# Mutating a minibinder against a Devosia response regulator

The target is a response regulator from an unclassified Devosia, or possibly one domain of it.

Target sequence: MMIPENCGVLVVEDEPLVALMIEDMLRDMGGAQIHVAHDQDSARASLEQHAPRLAVMDFNLGQNDSMSLVDACRGRGIAVIIASGYSADDLPLEVRTLPLLPKPFSFEQMSDAIAAALFGSGSA

Starting binder sequence: SNKTKEELLEELSIQARILSGIPFPPRKEFKSDKEFEKFMEKHAKSNRQVRIMLKVFRKIMKIN

Predicted starting complex, target first:
Amino acid sequence: MMIPENCGVLVVEDEPLVALMIEDMLRDMGGAQIHVAHDQDSARASLEQHAPRLAVMDFNLGQNDSMSLVDACRGRGIAVIIASGYSADDLPLEVRTLPLLPKPFSFEQMSDAIAAALFGSGSA
Amino acid sequence: SNKTKEELLEELSIQARILSGIPFPPRKEFKSDKEFEKFMEKHAKSNRQVRIMLKVFRKIMKIN
């Protein structure tokens, strides 16, 4: 399975259908430790409590909160995937180098994003 | 505000159509949730995206 059983995954997503879809895709890839947060505050709490190695996060127009969370993840060595309904041109330059999932996204797009994110963290 | 089961199932049919390439009718055109499920089961055997959508459908049906 692409996601090791001991690899915790944080999902930050406020849309319930999208959150359910992401969770099922991750479980199909071997994810066993999946934590879903529906807002920035619960996402931050999950970083402290569960220490995930991968984060899949919705990027909101309130960039300061989303950037702070991205920075927190990267500072912890957590691989980050950005899910967005906005075009890449509407995102800050700092997140454009991260794997991007344009909504709506398929299983294959998620699989490709996870492979990109986990290869990027291979020097740990 | 929270979305109803019906709203979630309509969204599901739309996303399944877009992502799977299967010409899903809107959920409201099916006589029942059971008939919608049968349509997804038919396609899930050969289409991974539909298989994922079927799992999501079953989770939606368990939400109060």

All structures and outcomes here are computed predictions, plausible but untested by experiment.

## 1. R48S and K59L

The R48S/K59L candidate is predicted to bind the target worse than the starting design. In the binder's helix 3, R48 originally rests on target F107, while K59 lies against target L20 and forms a salt bridge with target D24. The mutant cannot be placed reliably, so its contacts offer no explanation. The starting sequence remains the working design.

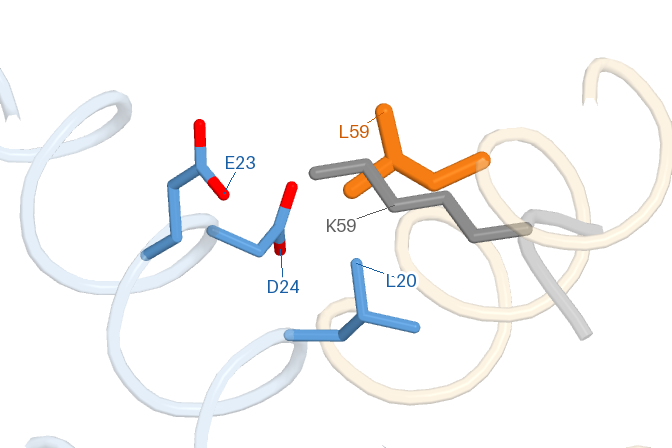
K59L near target L20, E23 and D24, with the old side chain in gray, the new one in orange and target residues in blue. Only one of the repeated predictions is pictured each time, with dashes for its possible hydrogen bonds; a bond that most other predictions lack is treated as absent in the text.

## 2. E10D

Versus the working design, E10D is predicted to be an equally good binder. Neither acid makes lasting contact with the target from this helix 1 position, which probably explains why shortening it matters little. E10 stays.

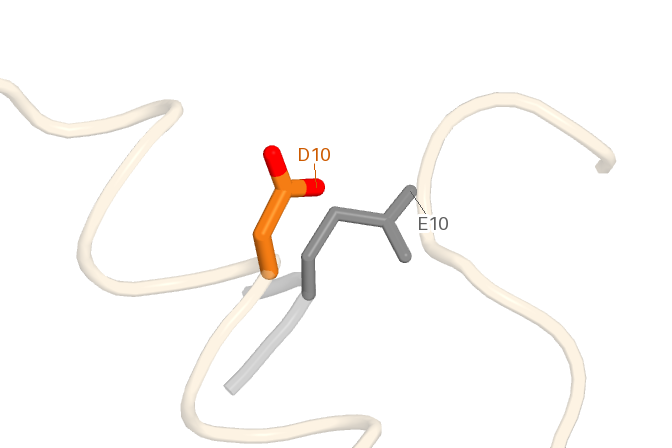
E10D, with no target residue near enough to draw.

## 3. E11Y and R48Y

With E11Y and R48Y, modelled binding deteriorates. The pair removes a possible repulsion between binder E11 and target E15, but also replaces the arginine lying on target F107. No dependable binding arrangement emerges, and we cannot tell which tyrosine is responsible. Both are dropped.

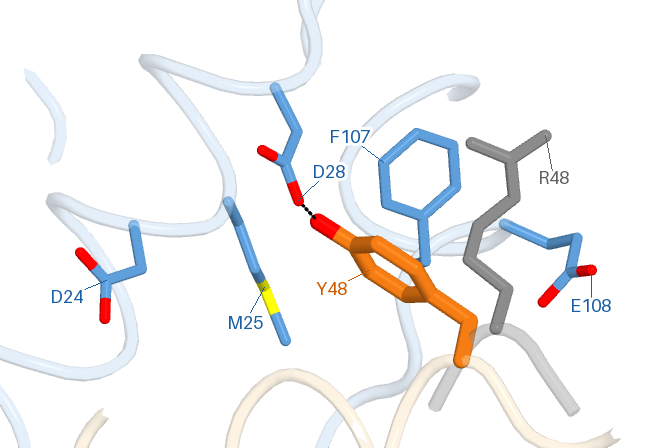
R48Y near target D24, M25, D28, F107 and E108.

## 4. Q15Y

We expect Q15Y to bind more tightly than the working design. In helix 1, glutamine only grazes target L17, M21 and P104, whereas tyrosine settles against them. A broad ring plausibly covers this nonpolar patch better than a polar amide, and the gain comes despite a lost salt bridge between binder R51 and target D28. Q15Y joins the working design.

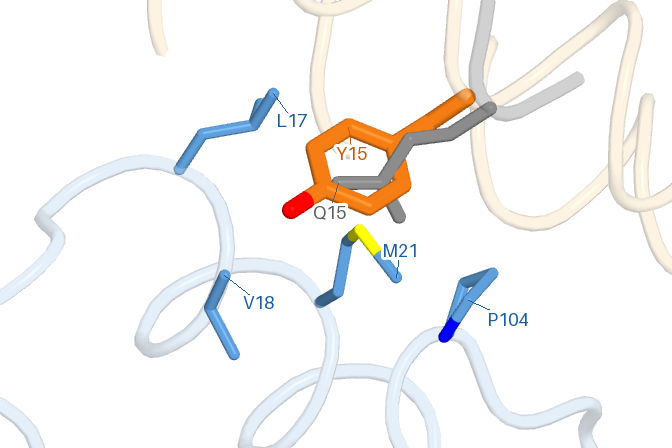
Q15Y among target L17, V18, M21 and P104.

## 5. K3R and E11Q

The K3R/E11Q candidate binds about as well as the working design in the prediction. In a binder loop, R3 forms a salt bridge with target E15, which K3 now hardly reaches. Binder Q11 sits closer against target L17 than E11 does, and binder I18 meets target P104. Added contacts need not mean improvement, and neither mutation is kept.

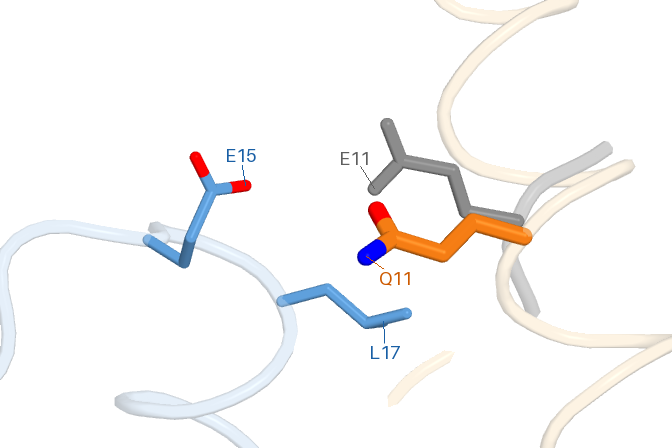
E11Q beside target E15 and L17.

## 6. Y15M

Against the working design, Y15M is computed to be a comparable binder. Methionine keeps the contacts with target L17 and M21 but gives up target P104. This suggests that nonpolar coverage matters more here than an aromatic ring. Y15 stays.

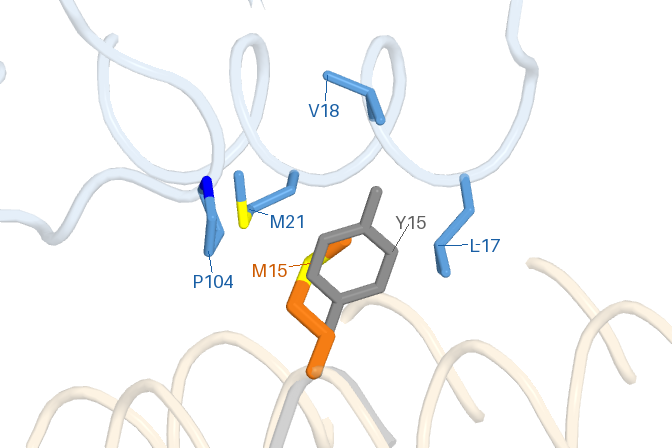
Y15M among target L17, V18, M21 and P104.

## 7. K3R and Y15R

With K3R and Y15R, predicted binding deteriorates sharply. The tyrosine covering target L17, M21 and P104 is gone, and the binder's placement becomes uncertain. Since K3R is tolerated in candidate 5, a charge on the nonpolar patch is the likelier cause, although Y15R is not tested alone. Both are discarded.

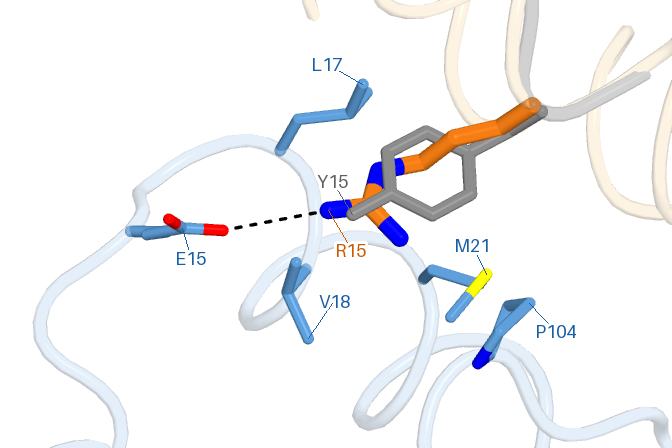
Y15R near target E15, L17, V18, M21 and P104.

## 8. Q49D

One would expect Q49D to bind far more tightly than the working design. Both side chains, in helix 3, lie against target S106, but aspartate trades a hydrogen bond with target E108 for one with the backbone of target F107. Binder I52 also gains contact with target D24.

A carboxylate is a good acceptor for a backbone NH. Glutamine reaches the same backbone in the starting design, so the advantage may lie in aspartate's charge and shorter, less flexible chain. Q49D is carried forward.

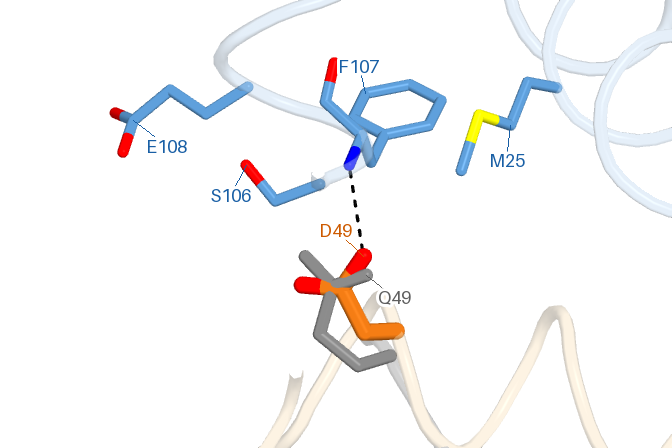
Q49D near target M25, S106, F107 and E108.

## 9. V56N

The V56N candidate is predicted to bind much worse. In helix 3, valine sits against target L20 and M21, while asparagine retains only L20. A polar amide probably suits this greasy surface poorly, and a regained salt bridge between binder R51 and target D28 does not compensate. V56 stays.

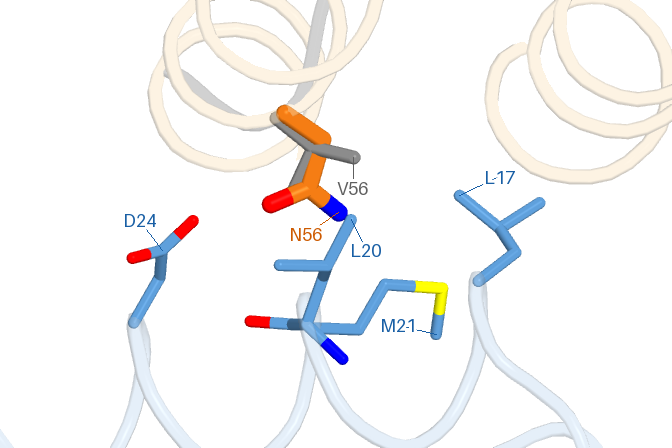
V56N facing target L17, L20, M21 and D24.

## 10. V56I

Versus the working design, V56I is modelled as the far weaker binder. Isoleucine still touches target L20 and M21, and binder K55 even gains a salt bridge with target D24, so the contacts do not explain the loss. Perhaps the site lacks room for an extra carbon. Valine is retained.

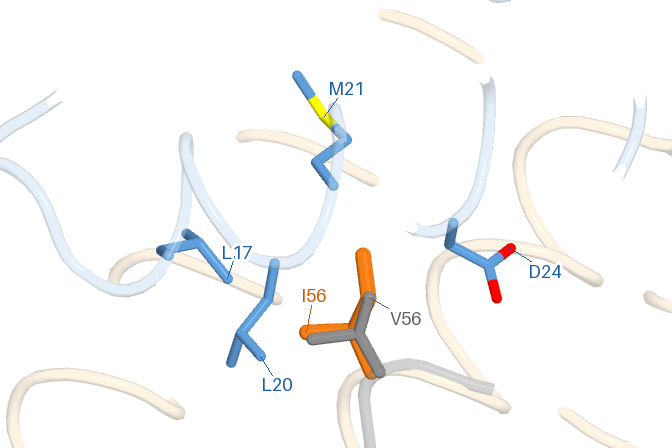
V56I facing target L17, L20, M21 and D24.

## 11. L8K and E11W

With L8K and E11W, both in helix 1, computed binding weakens. Binder position 8 only skims the target before and after. Tryptophan replaces the acid near target E15 and lies on target L17 and V18. Among other shifts, target L17 gains contact with binder I60 but loses binder L12. The bulky ring may displace useful packing, though the two mutations cannot be separated. Neither is kept.

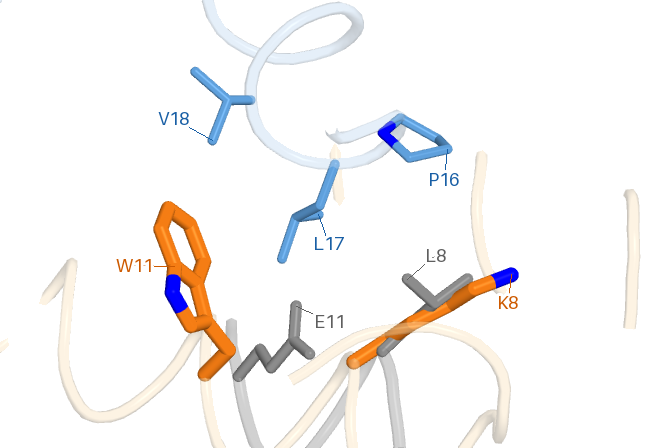
E11W and L8K near target P16, L17 and V18.

## 12. Y15L

We expect Y15L to bind about as tightly as the working design. Tyrosine at this stage contacts target M21 and P104, while leucine contacts target L17 and M21. As with methionine, a sizeable nonpolar side chain seems sufficient. Y15 remains.

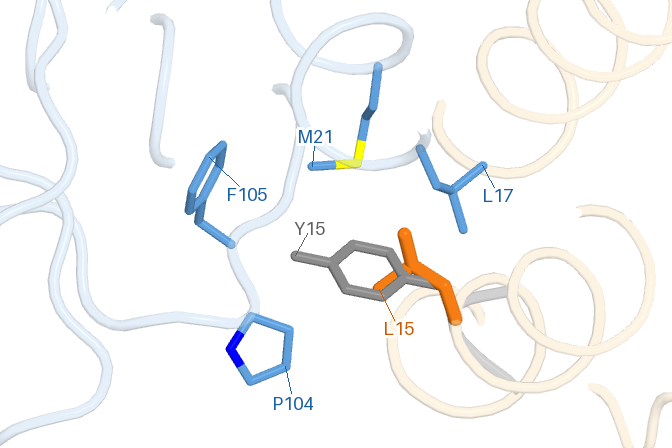
Y15L among target L17, M21, P104 and F105.

## 13. L12I and I60V

The L12I/I60V candidate is predicted to bind about equally well. Binder position 12 keeps its contact with target L17, and position 60, in helix 3, still only brushes target L17 and L20. Both swaps preserve nonpolar character, which may explain the tolerance. Extra packing by binder E11, I52 and K55 brings no evident benefit, and the working design is unchanged.

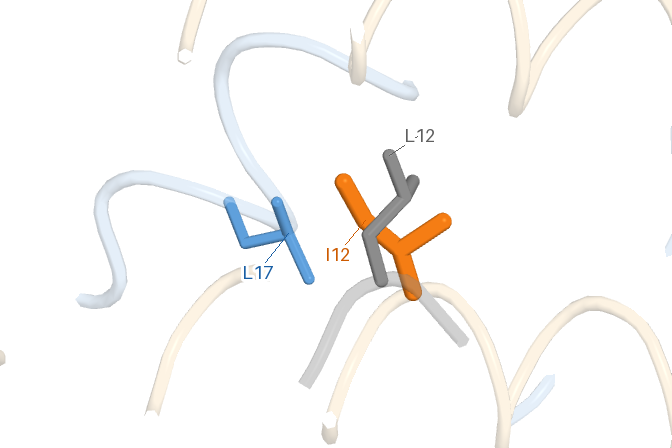
L12I beside target L17.

## 14. R48M

Compared with the working design, R48M is modelled as an equally good binder. Methionine rests on target F107 as arginine does, suggesting that this contact relies on arginine's hydrocarbon stem more than its charge. Binder R51 also pairs with target D28. R48 stays.

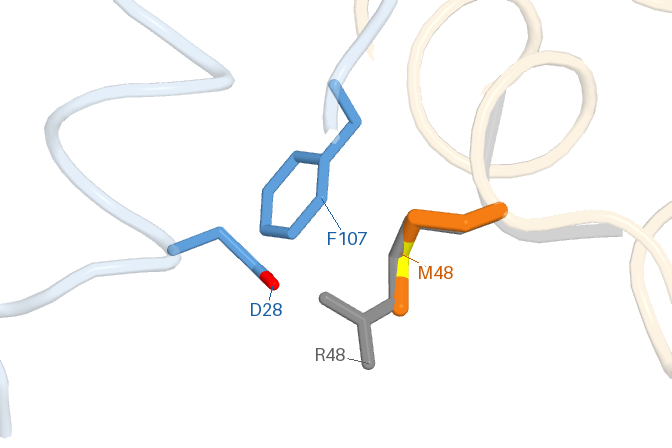
R48M near target D28 and F107.

## 15. I52V and K55R

With I52V and K55R, both in helix 3, predicted binding improves. Valine keeps target D24 and M25 but no longer reaches target F107. Arginine preserves lysine's salt bridge to target D28 and adds packing and a salt bridge with target D24, which loses its bridge to binder K59. The broad guanidinium group is well suited to spanning neighbouring acids, but neither mutation can be credited alone. Both enter the working design.

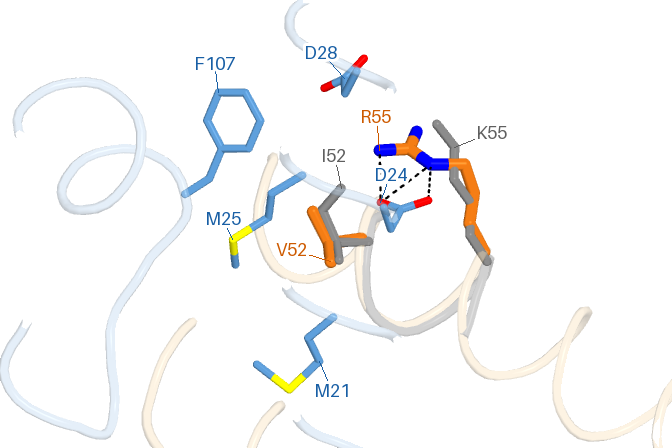
I52V and K55R near target M21, D24, M25, D28 and F107.

## 16. V52A

One would expect V52A to bind far more weakly than the working design. Valine fits against target D24 and M25, whereas alanine scarcely reaches D24. Binder V56 picks up contact with target D24, but binder D49 loses its packing against target S106. Alanine probably leaves a gap that unsettles its neighbours. V52 stays.

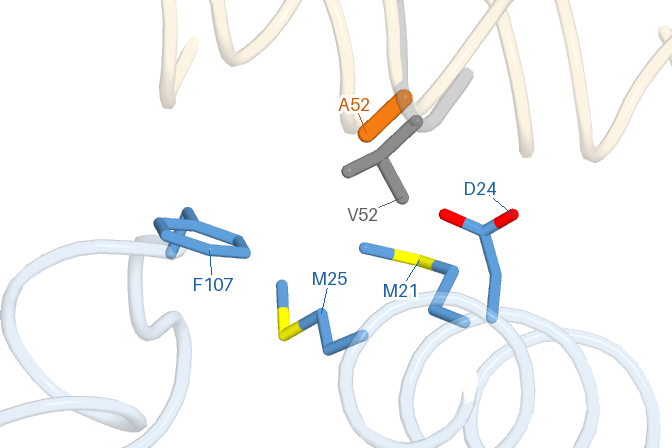
V52A near target M21, D24, M25 and F107.

## 17. L12W

The L12W candidate is predicted to bind worse. Both side chains contact target L17, so the contacts leave the loss unexplained. Given that isoleucine is tolerated here, tryptophan may simply be too large. L12 is retained.

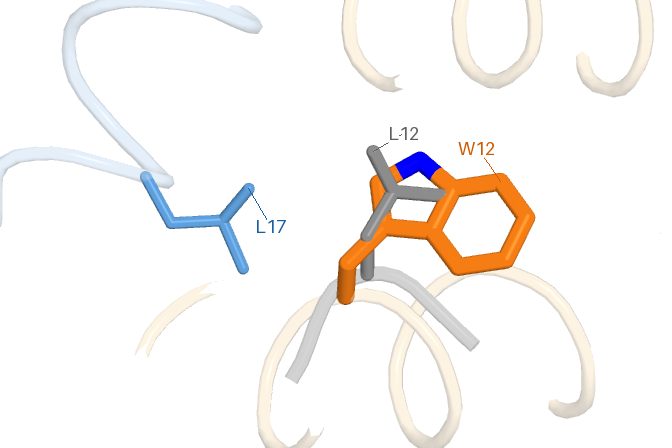
L12W beside target L17.

## 18. L19I

Versus the working design, L19I is computed to be a similarly good binder. From helix 1, both isomers lie on the target loop at P104 and F105. Isoleucine adds target S106 while binder Y15 loses target L17, changes that may offset each other. L19 stays.

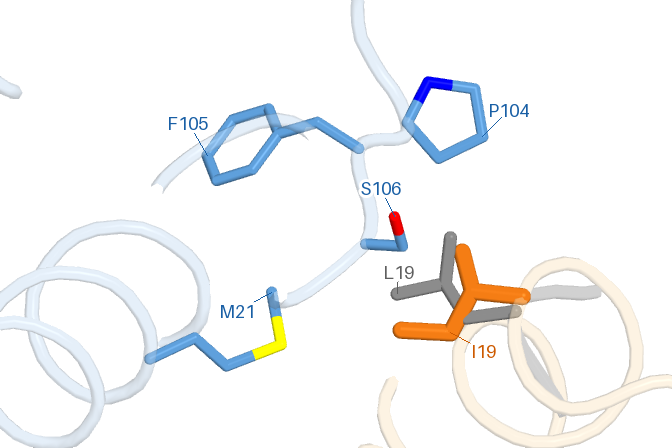
L19I near target M21, P104, F105 and S106.

## The final design and what the predictions favor

The best design overall carries Q15Y, Q49D, I52V and K55R. It is predicted to bind far better than the start, with a confidently modelled interface.

Final binder sequence: SNKTKEELLEELSIYARILSGIPFPPRKEFKSDKEFEKFMEKHAKSNRDVRVMLRVFRKIMKIN

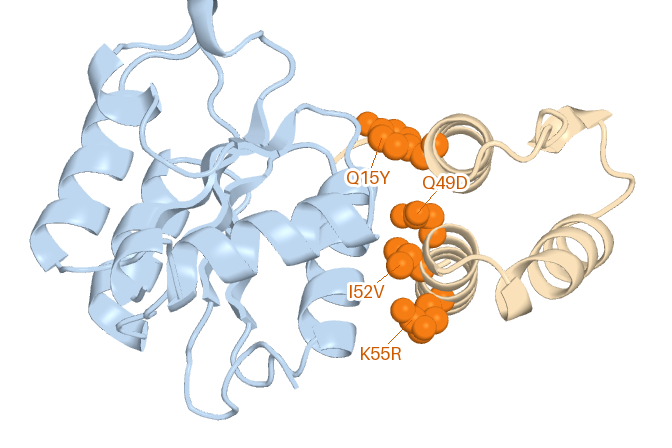
The final complex, with the target in pale blue, the binder in pale orange and side chains that differ from the start as orange spheres.

The predictions favor well-fitted nonpolar side chains over target L17, L20, M21, M25 and the loop around P104. In the binder's helix 1, position 15 does well with tyrosine, methionine or leucine, and positions 12 and 19 accept leucine or isoleucine. In helix 3, position 56 prefers valine, and position 52 appears to need more bulk than alanine, with valine serving alongside R55. Arginine or methionine at binder position 48 covers target F107. Binder M53 also contacts target M21, though no alternative is tested.

Around this core, the predictions favor aspartate at binder position 49, hydrogen bonded to the backbone of target F107. They also favor arginine at position 55, bridging target D24 and D28, at least in combination with binder V52.

The clearest binder choices to avoid are asparagine or isoleucine at 56, alanine at 52 and tryptophan at 12. Arginine at 15, aromatic residues at 11 and the R48S/K59L combination are also suspect, but that evidence comes only from paired mutations. On this target, the size and chemistry of each side chain appear to matter more than simply adding contacts.